Client: The target is Peptidase A2 domain-containing protein, from the TACK group: MLVRARVRVRGTRSSRSLMALVDTGARMSVLDKELAEELGVNYTGRELSFISISGHRLRASEAVVLEFEVDGELLRYEAVAVADLPEAVKAALRSSGLDERLVVGLLTLERANMVPDATRGLLRRVEAFIF

The starting minibinder is: MSDKEIEEIARLLKKYFRKKGMSYEEREKFFRDLLEAAKDDEEAQDFAVRLTIKFFLYPAPESEN

Folding the sequences together gives this model.
């Protein structure tokens, strides 16, 4: 089952609230370039480039958003990969009722102390730290 | 279906598309058509969405060069 989370992202110009896919196959959270421009992000100067399984070169720029709140857990200065998401990926996200502009990745979840629950399609807090 | 199984299917599709000489645009249309065909079946939709994401967004394994 797809895992989703409510996300609020704040940049230097604006903030947005959206329902995003959670996919731990993505190491970093991925933010579409158009949304990054609307928010205002701080680019680090580090560029990422890879050839996807499709055989197409995907370029991403590392950036920092001021706030990244995932299911109510606030993270400040979260690093994200800003990319021009393929239209087929956007269509897949829209077909699932998810925002086409953001995917929550593994490092963001670990920082938020959350794990995906694929049975319920939601995040849950890490219970192993209940002391 | 596991993420590893879906990723393997994506790699096999890449080989098939290369053999057929399909352009990037033709590959995108294939996935858009797959998503449309799967929209009324929850399991098929889950598969189609996950396959599309794996195919276009994730880097190719090093062994596939």
């Amino acid at each position: 089952m797809l895992v989703r989370a409510r996300v609020r992202v704040r940049g230097t110009r604006s903030s947005r609230s959206l329902m995003a896919l959670v996919d731990t196959g993505a190491r970093m959270s991925v933010l579409d370039k158009e949304l990054a421009e609307e928010l205002g992000v701080n680019y680090t100067g580090r560029e990422l480039s890879f050839i996807s399984i499709s055989g197409h070169r995907l370029r991403a720029s590392e950036a920092v958003v001021l706030e990244f709140e995932v299911d109510g857990e606030l993270l400040r200065y979260e690093a994200v990969a800003v990319a021009d998401l393929p239209e087929a990926v956007k269509a897949a996200l829209r077909s699932s009722g998810l925002d086409e502009r953001l995917v929550v990745g593994l490092l963001t979840l670990e920082r938020a102390n959350m794990v995906p629950d694929a049975t319920r399609g939601l995040l849950r807090r890490v219970e192993a730290f209940i002391f | 279906m596991s993420d590893k199984e879906i990723e393997e299917i994506a790699r096999l599709l890449k080989k098939y598309f290369r053999k057929k000489g399909m352009s990037y645009e033709e590959r995108e249309k294939f996935f858009r058509d797959l998503l449309e065909a799967a929209k009324d079946d929850e399991e098929a939709q889950d598969f189609a969405v996950r396959l599309t994401i794996k195919f276009f967004l994730y880097p190719a394994p090093e062994s596939e060069n």

Consultant: Every structure here is modeled and every binding effect is a prediction, not a measurement.

Client: Binder Arg27 hydrogen-bonds to target Ser54's backbone, while binder Lys54 and Leu57 only graze the target. True or false: Arg27Met, Lys54Glu and Leu57Phe would boost affinity.

Consultant: False; predicted affinity goes down, so the starting design remains the baseline. Phe57 gains packing against target Ala26, Val30, Leu85 and Val103, but Met27 and Glu54 make no lasting contact. The lost hydrogen bond may contribute.

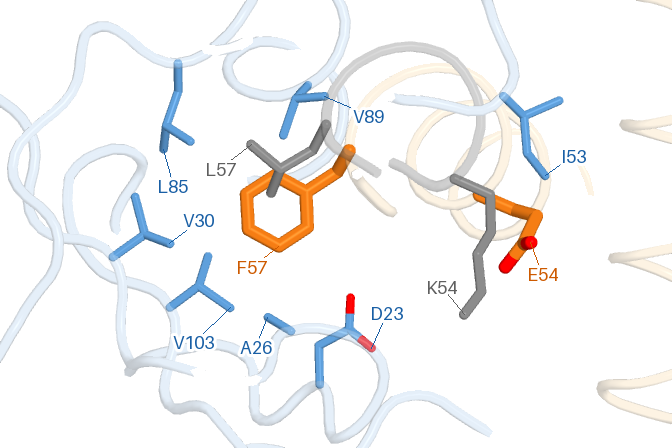
Leu57Phe and Lys54Glu (old side chains gray, new orange), with target residues including Ala26, Val30, Leu85 and Val103 (blue). Here and below, any dashes link polar atoms that lie close in one sampled model; a bond that most other predictions lack is treated as absent in the text.

Client: Binder Glu28 hydrogen-bonds to the backbone of target Glu87 and Ala88. Does Glu28Gln disrupt association?

Consultant: No, predicted association is greatly promoted, and this becomes the baseline. Gln28 keeps the same contacts, so the gain probably comes from removing a negative charge beside target Glu87.

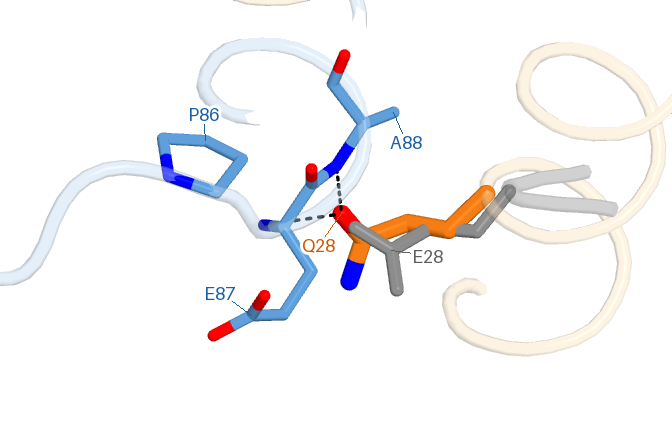
Glu28Gln with target Pro86, Glu87 and Ala88.

Client: Binder Ala60 pairs backbones with target Ile51. Does Ala60Glu give the target a stronger partner?

Consultant: No, a much weaker one is predicted. Glu60 rests against target Ile53 but loses the backbone hydrogen bond. A charge probably suits these nonpolar neighbors poorly.

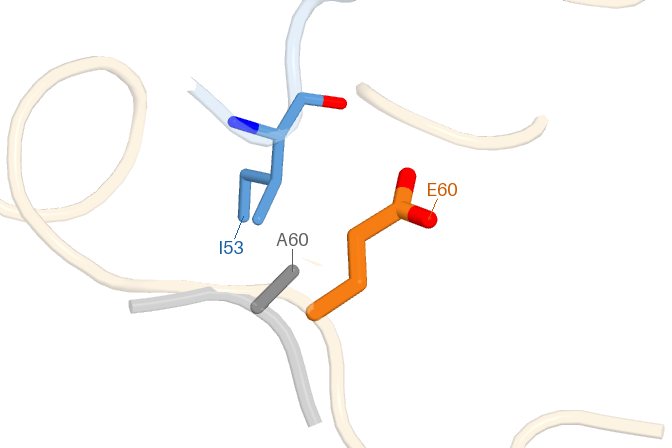
Ala60Glu with target Ile53, the old binder laid onto the new pose.

Client: Binder Arg11 grazes target Ile53, Arg27 bonds to target Ser54, and Phe55 lies against both. What do Arg11Val, Arg27Glu and Phe55Leu do to binding?

Consultant: Modeled binding becomes weaker. Val11 and Leu55 both contact target Ile53, but Glu27 loses the hydrogen bond. That is a plausible cause, since a carboxylate cannot replace arginine as a donor.

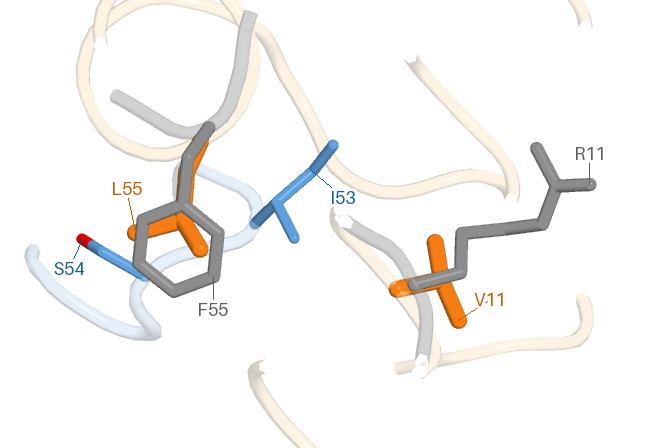
Phe55Leu and Arg11Val with target Ile53 and Ser54.

Client: Binder Tyr24 touches target His56, Arg32 skims target Ala88 and Ala91, and the binder's own Ile53 meets target Leu21 and Leu93. With Tyr24Ile, Arg32His and Ile53Leu, which way would binding move?

Consultant: Sharply downward, the prediction says. Ile24 loses target His56, His32 stays peripheral, and Leu53 trades target Leu93 for Val89. Two hydrogen bonds to target Ser54 also vanish, though no single change can be blamed.

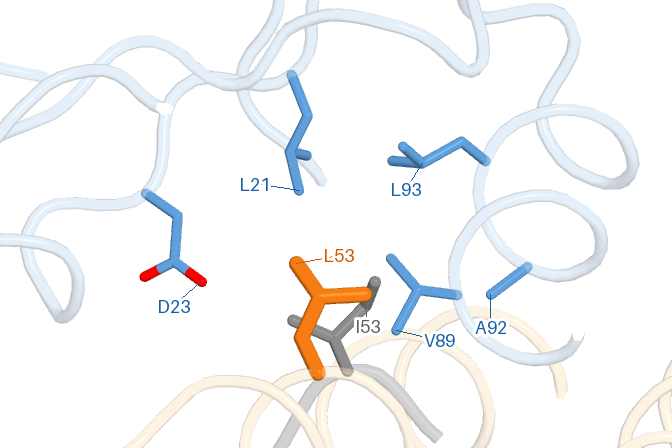
Binder Ile53Leu with target Leu21, Val89 and Leu93.

Client: Binder Gln45 bonds to target Ser95's backbone, Glu42 has no stable contact, and Asn65 brushes target Ile51. Do Glu42Pro, Gln45Leu and Asn65Gln compromise recognition?

Consultant: Yes, predicted recognition is badly compromised. Leu45 touches target Ser95 without the hydrogen bond, and the other two make no lasting contact. Proline might also disturb the third helix.

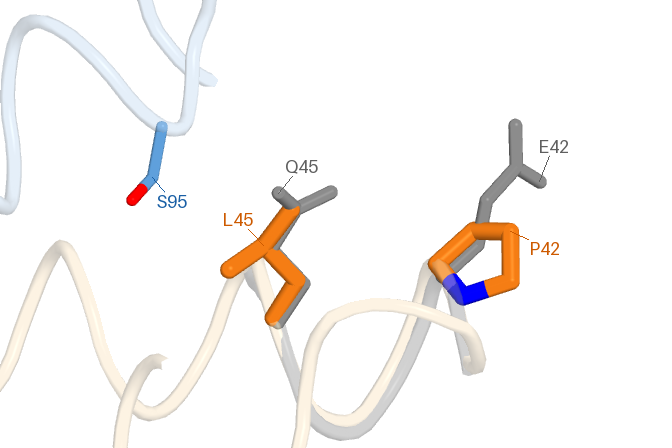
Gln45Leu and Glu42Pro with target Ser95.

Client: Binder Leu35, in the second helix, sits against target Ala91 and Ala92. True or false: Leu35Lys would boost affinity.

Consultant: False; computed affinity drops steeply. Lys35 shifts to target Ser95 and hydrogen-bonds to target Ser96, which apparently cannot repay the lost hydrophobic cover over the alanines.

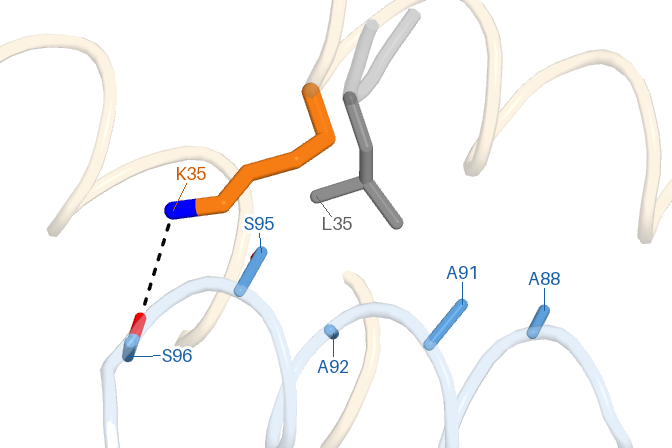
Leu35Lys with target Ala91, Ala92, Ser95 and Ser96.

Client: Does Tyr24Lys, replacing the ring against target His56, disrupt association?

Consultant: Yes, severely, in the model. Lys24 finds no steady partner, and binder Arg27 and Gln28 each lose a hydrogen bond. The ring may help seat this part of the second helix.

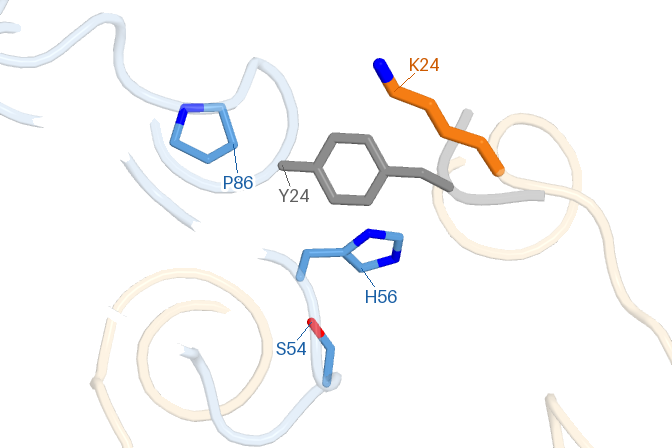
Tyr24Lys with target Ser54, His56 and Pro86.

Client: Binder Phe31 and Arg32 skim target Ala88, while Phe56 nestles among target Ser54, Pro86, Ala88 and Val89. Do Phe31Ile, Arg32Tyr and Phe56Trp make a stronger partner?

Consultant: No, a far weaker one is expected. Tyr32 gains packing with target Ala91 and Trp56 with target His56, but binder Gln28 loses its contacts. The added bulk may displace it.

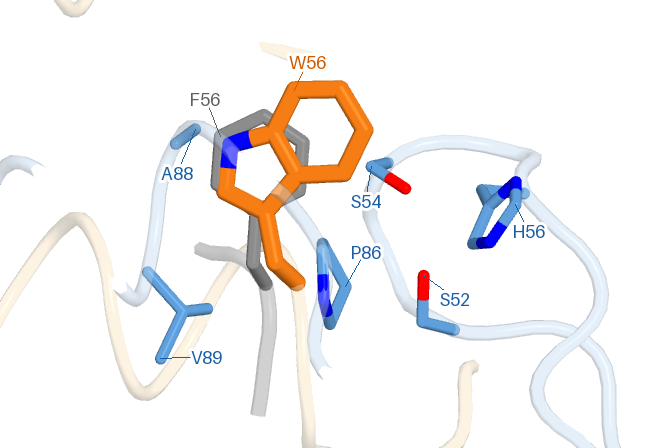
Phe56Trp with target Ser54, His56, Pro86, Ala88 and Val89.

Client: Binder Arg11 grazes target Ile53, Asp46 grazes target Met1 and Leu2, and Ala60 pairs with target Ile51. What consequence do Arg11Ile, Asp46Glu and Ala60Leu have?

Consultant: Predicted binding becomes stronger, and all three join the baseline. Ile11 and Leu60 cover target Ile53, and Leu60 also packs against target Ile51 while keeping its backbone bond. Glu46 contacts both terminal target residues, bonding to Met1's backbone. Burying the isoleucines plausibly helps, but the credit cannot be divided.

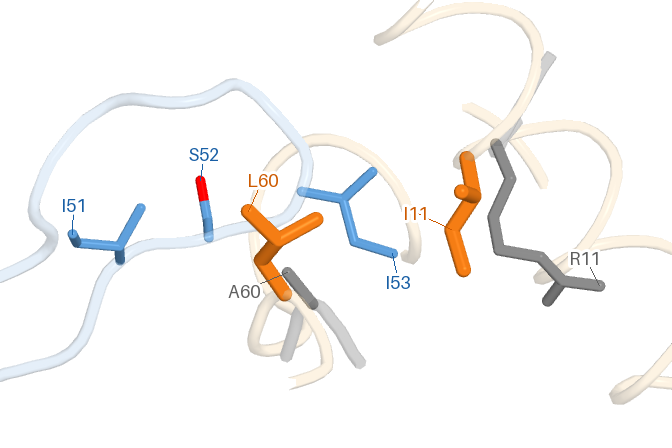
Ala60Leu and Arg11Ile with target Ile51, Ser52 and Ile53.

Client: Binder Arg27, Glu46 and Tyr58 hydrogen-bond to target Ser54, Met1 and Asp23, respectively. If the baseline acquires Arg27Lys, Glu46Asp and Tyr58His, where would binding move?

Consultant: Probably nowhere; the prediction stays flat and the baseline stands. Lys27 and His58 preserve their hydrogen bonds, and Asp46 bonds to target Leu2's backbone instead. Similar chemistry seems to suffice.

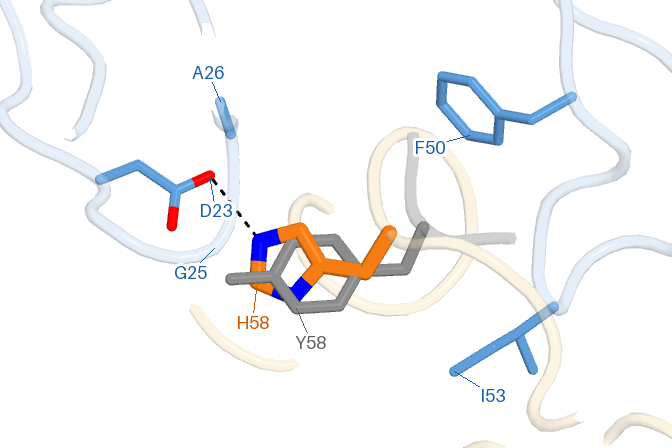
Tyr58His with target Asp23, Gly25 and Ile53.

Client: Does Arg27Tyr, replacing the donor to target Ser54's backbone, compromise recognition?

Consultant: Yes, modeled recognition suffers greatly. Tyr27 touches target Ile53 and still bonds to target Ser54, but no longer to its backbone. A flexible, positively charged donor seems to fit better.

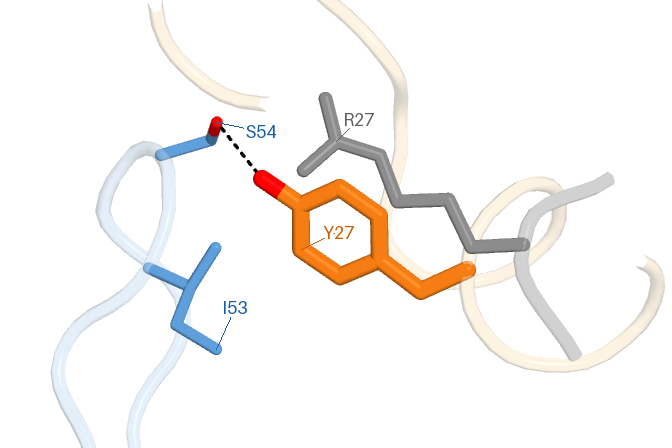
Arg27Tyr with target Ile53 and Ser54.

Client: Binder Arg50 touches target Leu2, Lys54 brushes target Ile53, and Tyr58 bonds to target Asp23. True or false: Arg50Gln, Lys54Pro and Tyr58Phe would boost affinity.

Consultant: False; predicted affinity goes down. Gln50 and Pro54 keep similar contacts, but Phe58 lacks the hydroxyl that bonds to target Asp23. That loss, or proline straining the helix, could be responsible.

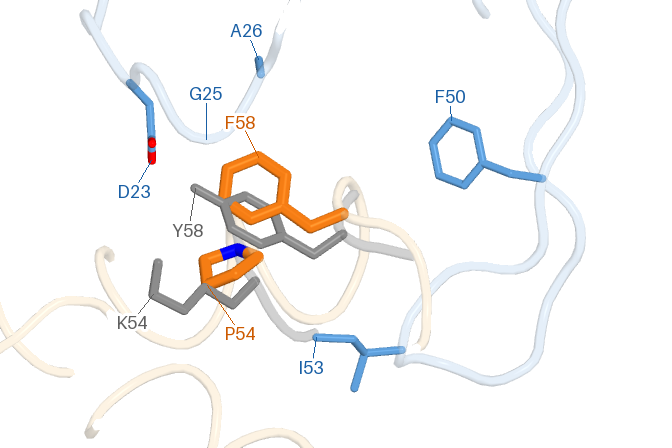
Tyr58Phe and Lys54Pro with target Asp23, Gly25, Ala26 and Ile53.

Client: Binder Ile11 covers target Ile53, Phe31 skims target Ala88, and Glu46 holds target Met1 and Leu2. Do Ile11Asn, Phe31Tyr and Glu46Pro disrupt association?

Consultant: Yes, computed association is disrupted. Asn11 hardly reaches target Ile53, Tyr31 remains marginal, and Pro46 releases the target's terminus. Either lost contact could matter.

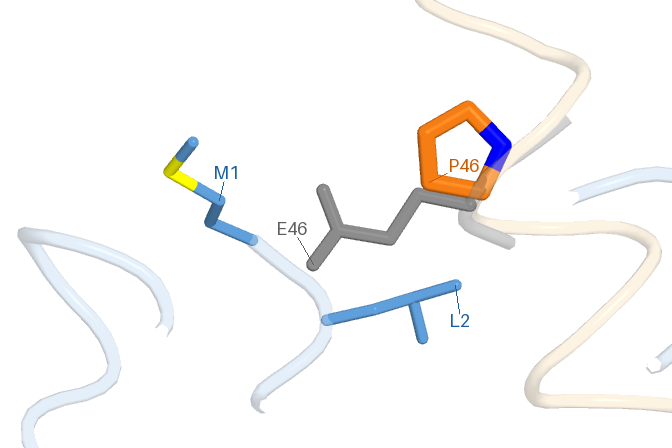
Glu46Pro with target Met1 and Leu2.

Client: Binder Asn65 has no stable contact in this baseline. Does Asn65Gln alone make a stronger partner?

Consultant: No, an equivalent one is predicted, so Asn65 stays. Gln65 is just as unengaged, as one might expect at a loose chain end.

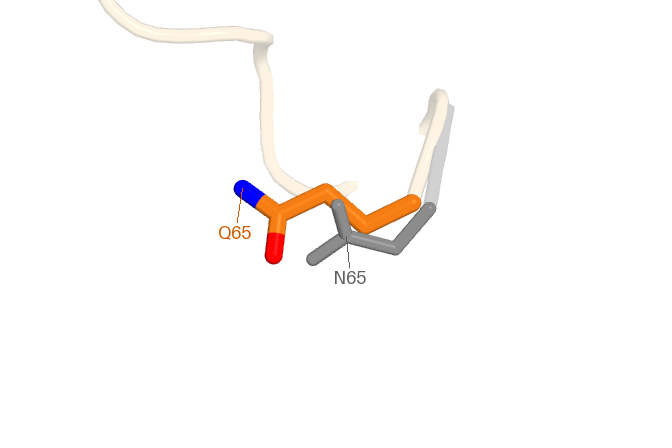
Asn65Gln, with no target residue near enough to draw.

Client: What does Leu35Tyr, at the contact with target Ala91 and Ala92, do to binding?

Consultant: Predicted binding becomes much weaker. Tyr35 still meets both alanines, but binder Ile11 loses target Ile53. The local contacts don't explain the drop; perhaps the larger ring shifts the binder.

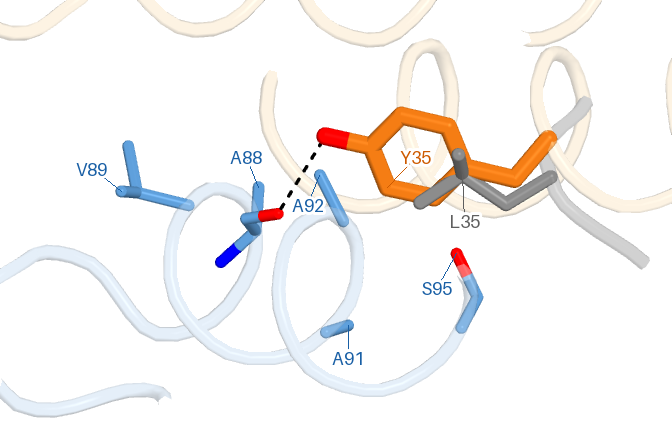
Leu35Tyr with target Ala88, Ala91 and Ala92.

Client: Binder Ala10 touches target Ile53, Glu46 holds the target's terminus, and Thr52 lies against target Ala88 and Ala92. Where would Ala10Phe, Glu46Leu and Thr52Tyr move binding?

Consultant: Far downward, by prediction. No reliable pose emerges, so the new contacts are unknown. Large rings replacing two small interface residues may simply not fit.

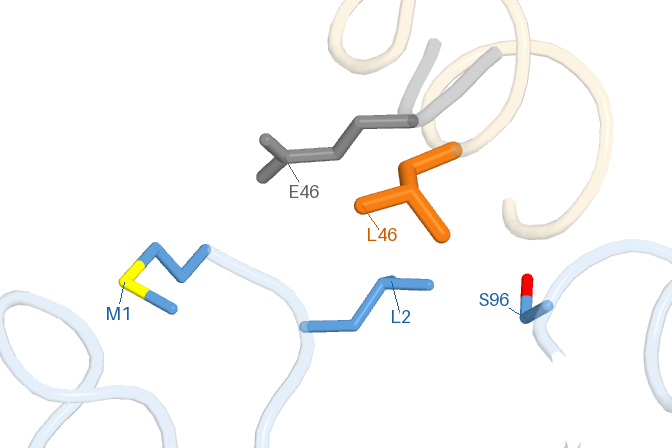
Glu46Leu with target Met1, Leu2 and Ser96, the variant laid onto the earlier design's pose.

Client: Binder Ala10 and Ile11 both touch target Ile53, and Glu46 bonds to target Met1. Do Ala10Gly, Ile11Lys and Glu46Leu compromise recognition?

Consultant: Yes, modeled recognition is compromised. Gly10 and Lys11 only graze target Ile53, and Leu46 touches target Leu2 without a hydrogen bond. Thinner contact at both sites probably contributes.

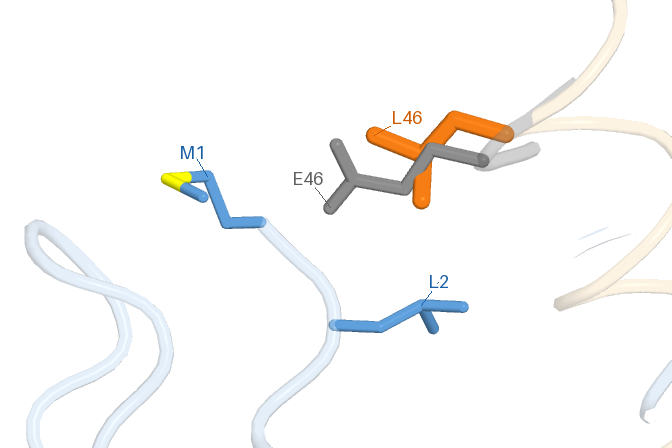
Glu46Leu with target Met1 and Leu2.

Client: Binder Pro59, in the tail loop, rests on target Phe50. True or false: Pro59Trp would boost affinity.

Consultant: False; predicted affinity falls sharply. Trp59 adds target Val30, Ser52 and Leu58, but binder Tyr58 loses its hold on target Asp23. Proline's rigidity may keep that neighbor positioned.

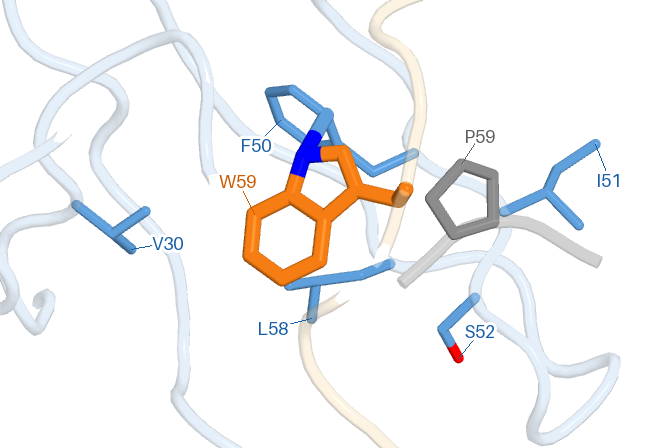
Pro59Trp with target Val30, Phe50, Ser52 and Leu58.

Client: Which design comes out best across the rounds?

Consultant: The one carrying Arg11Ile, Glu28Gln, Asp46Glu and Ala60Leu, predicted to bind far better than the start: MSDKEIEEIAILLKKYFRKKGMSYEERQKFFRDLLEAAKDDEEAQEFAVRLTIKFFLYPLPESEN

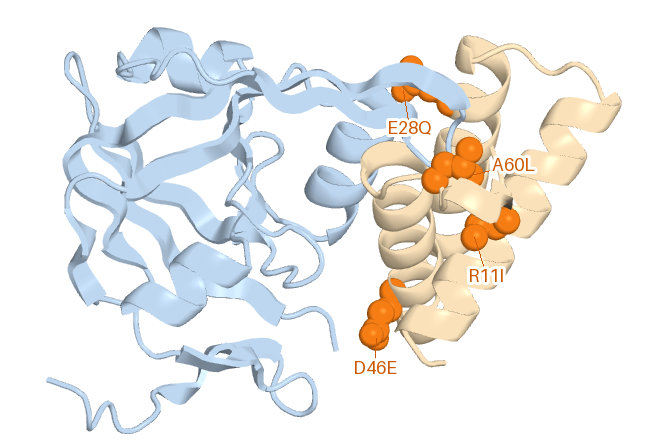
The final complex, target pale blue and binder pale orange, with side chains that differ from the start as orange spheres.

Client: What does this target want from a binder?

Consultant: Along the target helix beginning at Glu87, the predictions favor neutral glutamine at binder position 28, the clearest single gain, and leucine over lysine or tyrosine at 35. Binder Gln45, Thr52 and Phe56 also line that helix, though the evidence for keeping them comes from combined changes.

Around target Ile51 and Ile53, they favor nonpolar cover from binder Ala10, Ile11 and Leu60, with backbone pairing intact. Nearby, they prefer binder Tyr24 against target His56 and binder Pro59 against target Phe50.

For hydrogen bonds, they favor arginine or lysine at 27 for target Ser54, tyrosine or histidine at 58 for target Asp23, and an acidic residue at 46 for the target's amino terminus.

They argue against negative charge at 28 or 60 and, less certainly, against prolines in the third helix. Larger aromatic side chains also deserve caution: they often add contacts here while costing existing hydrogen bonds, and predicted binding falls.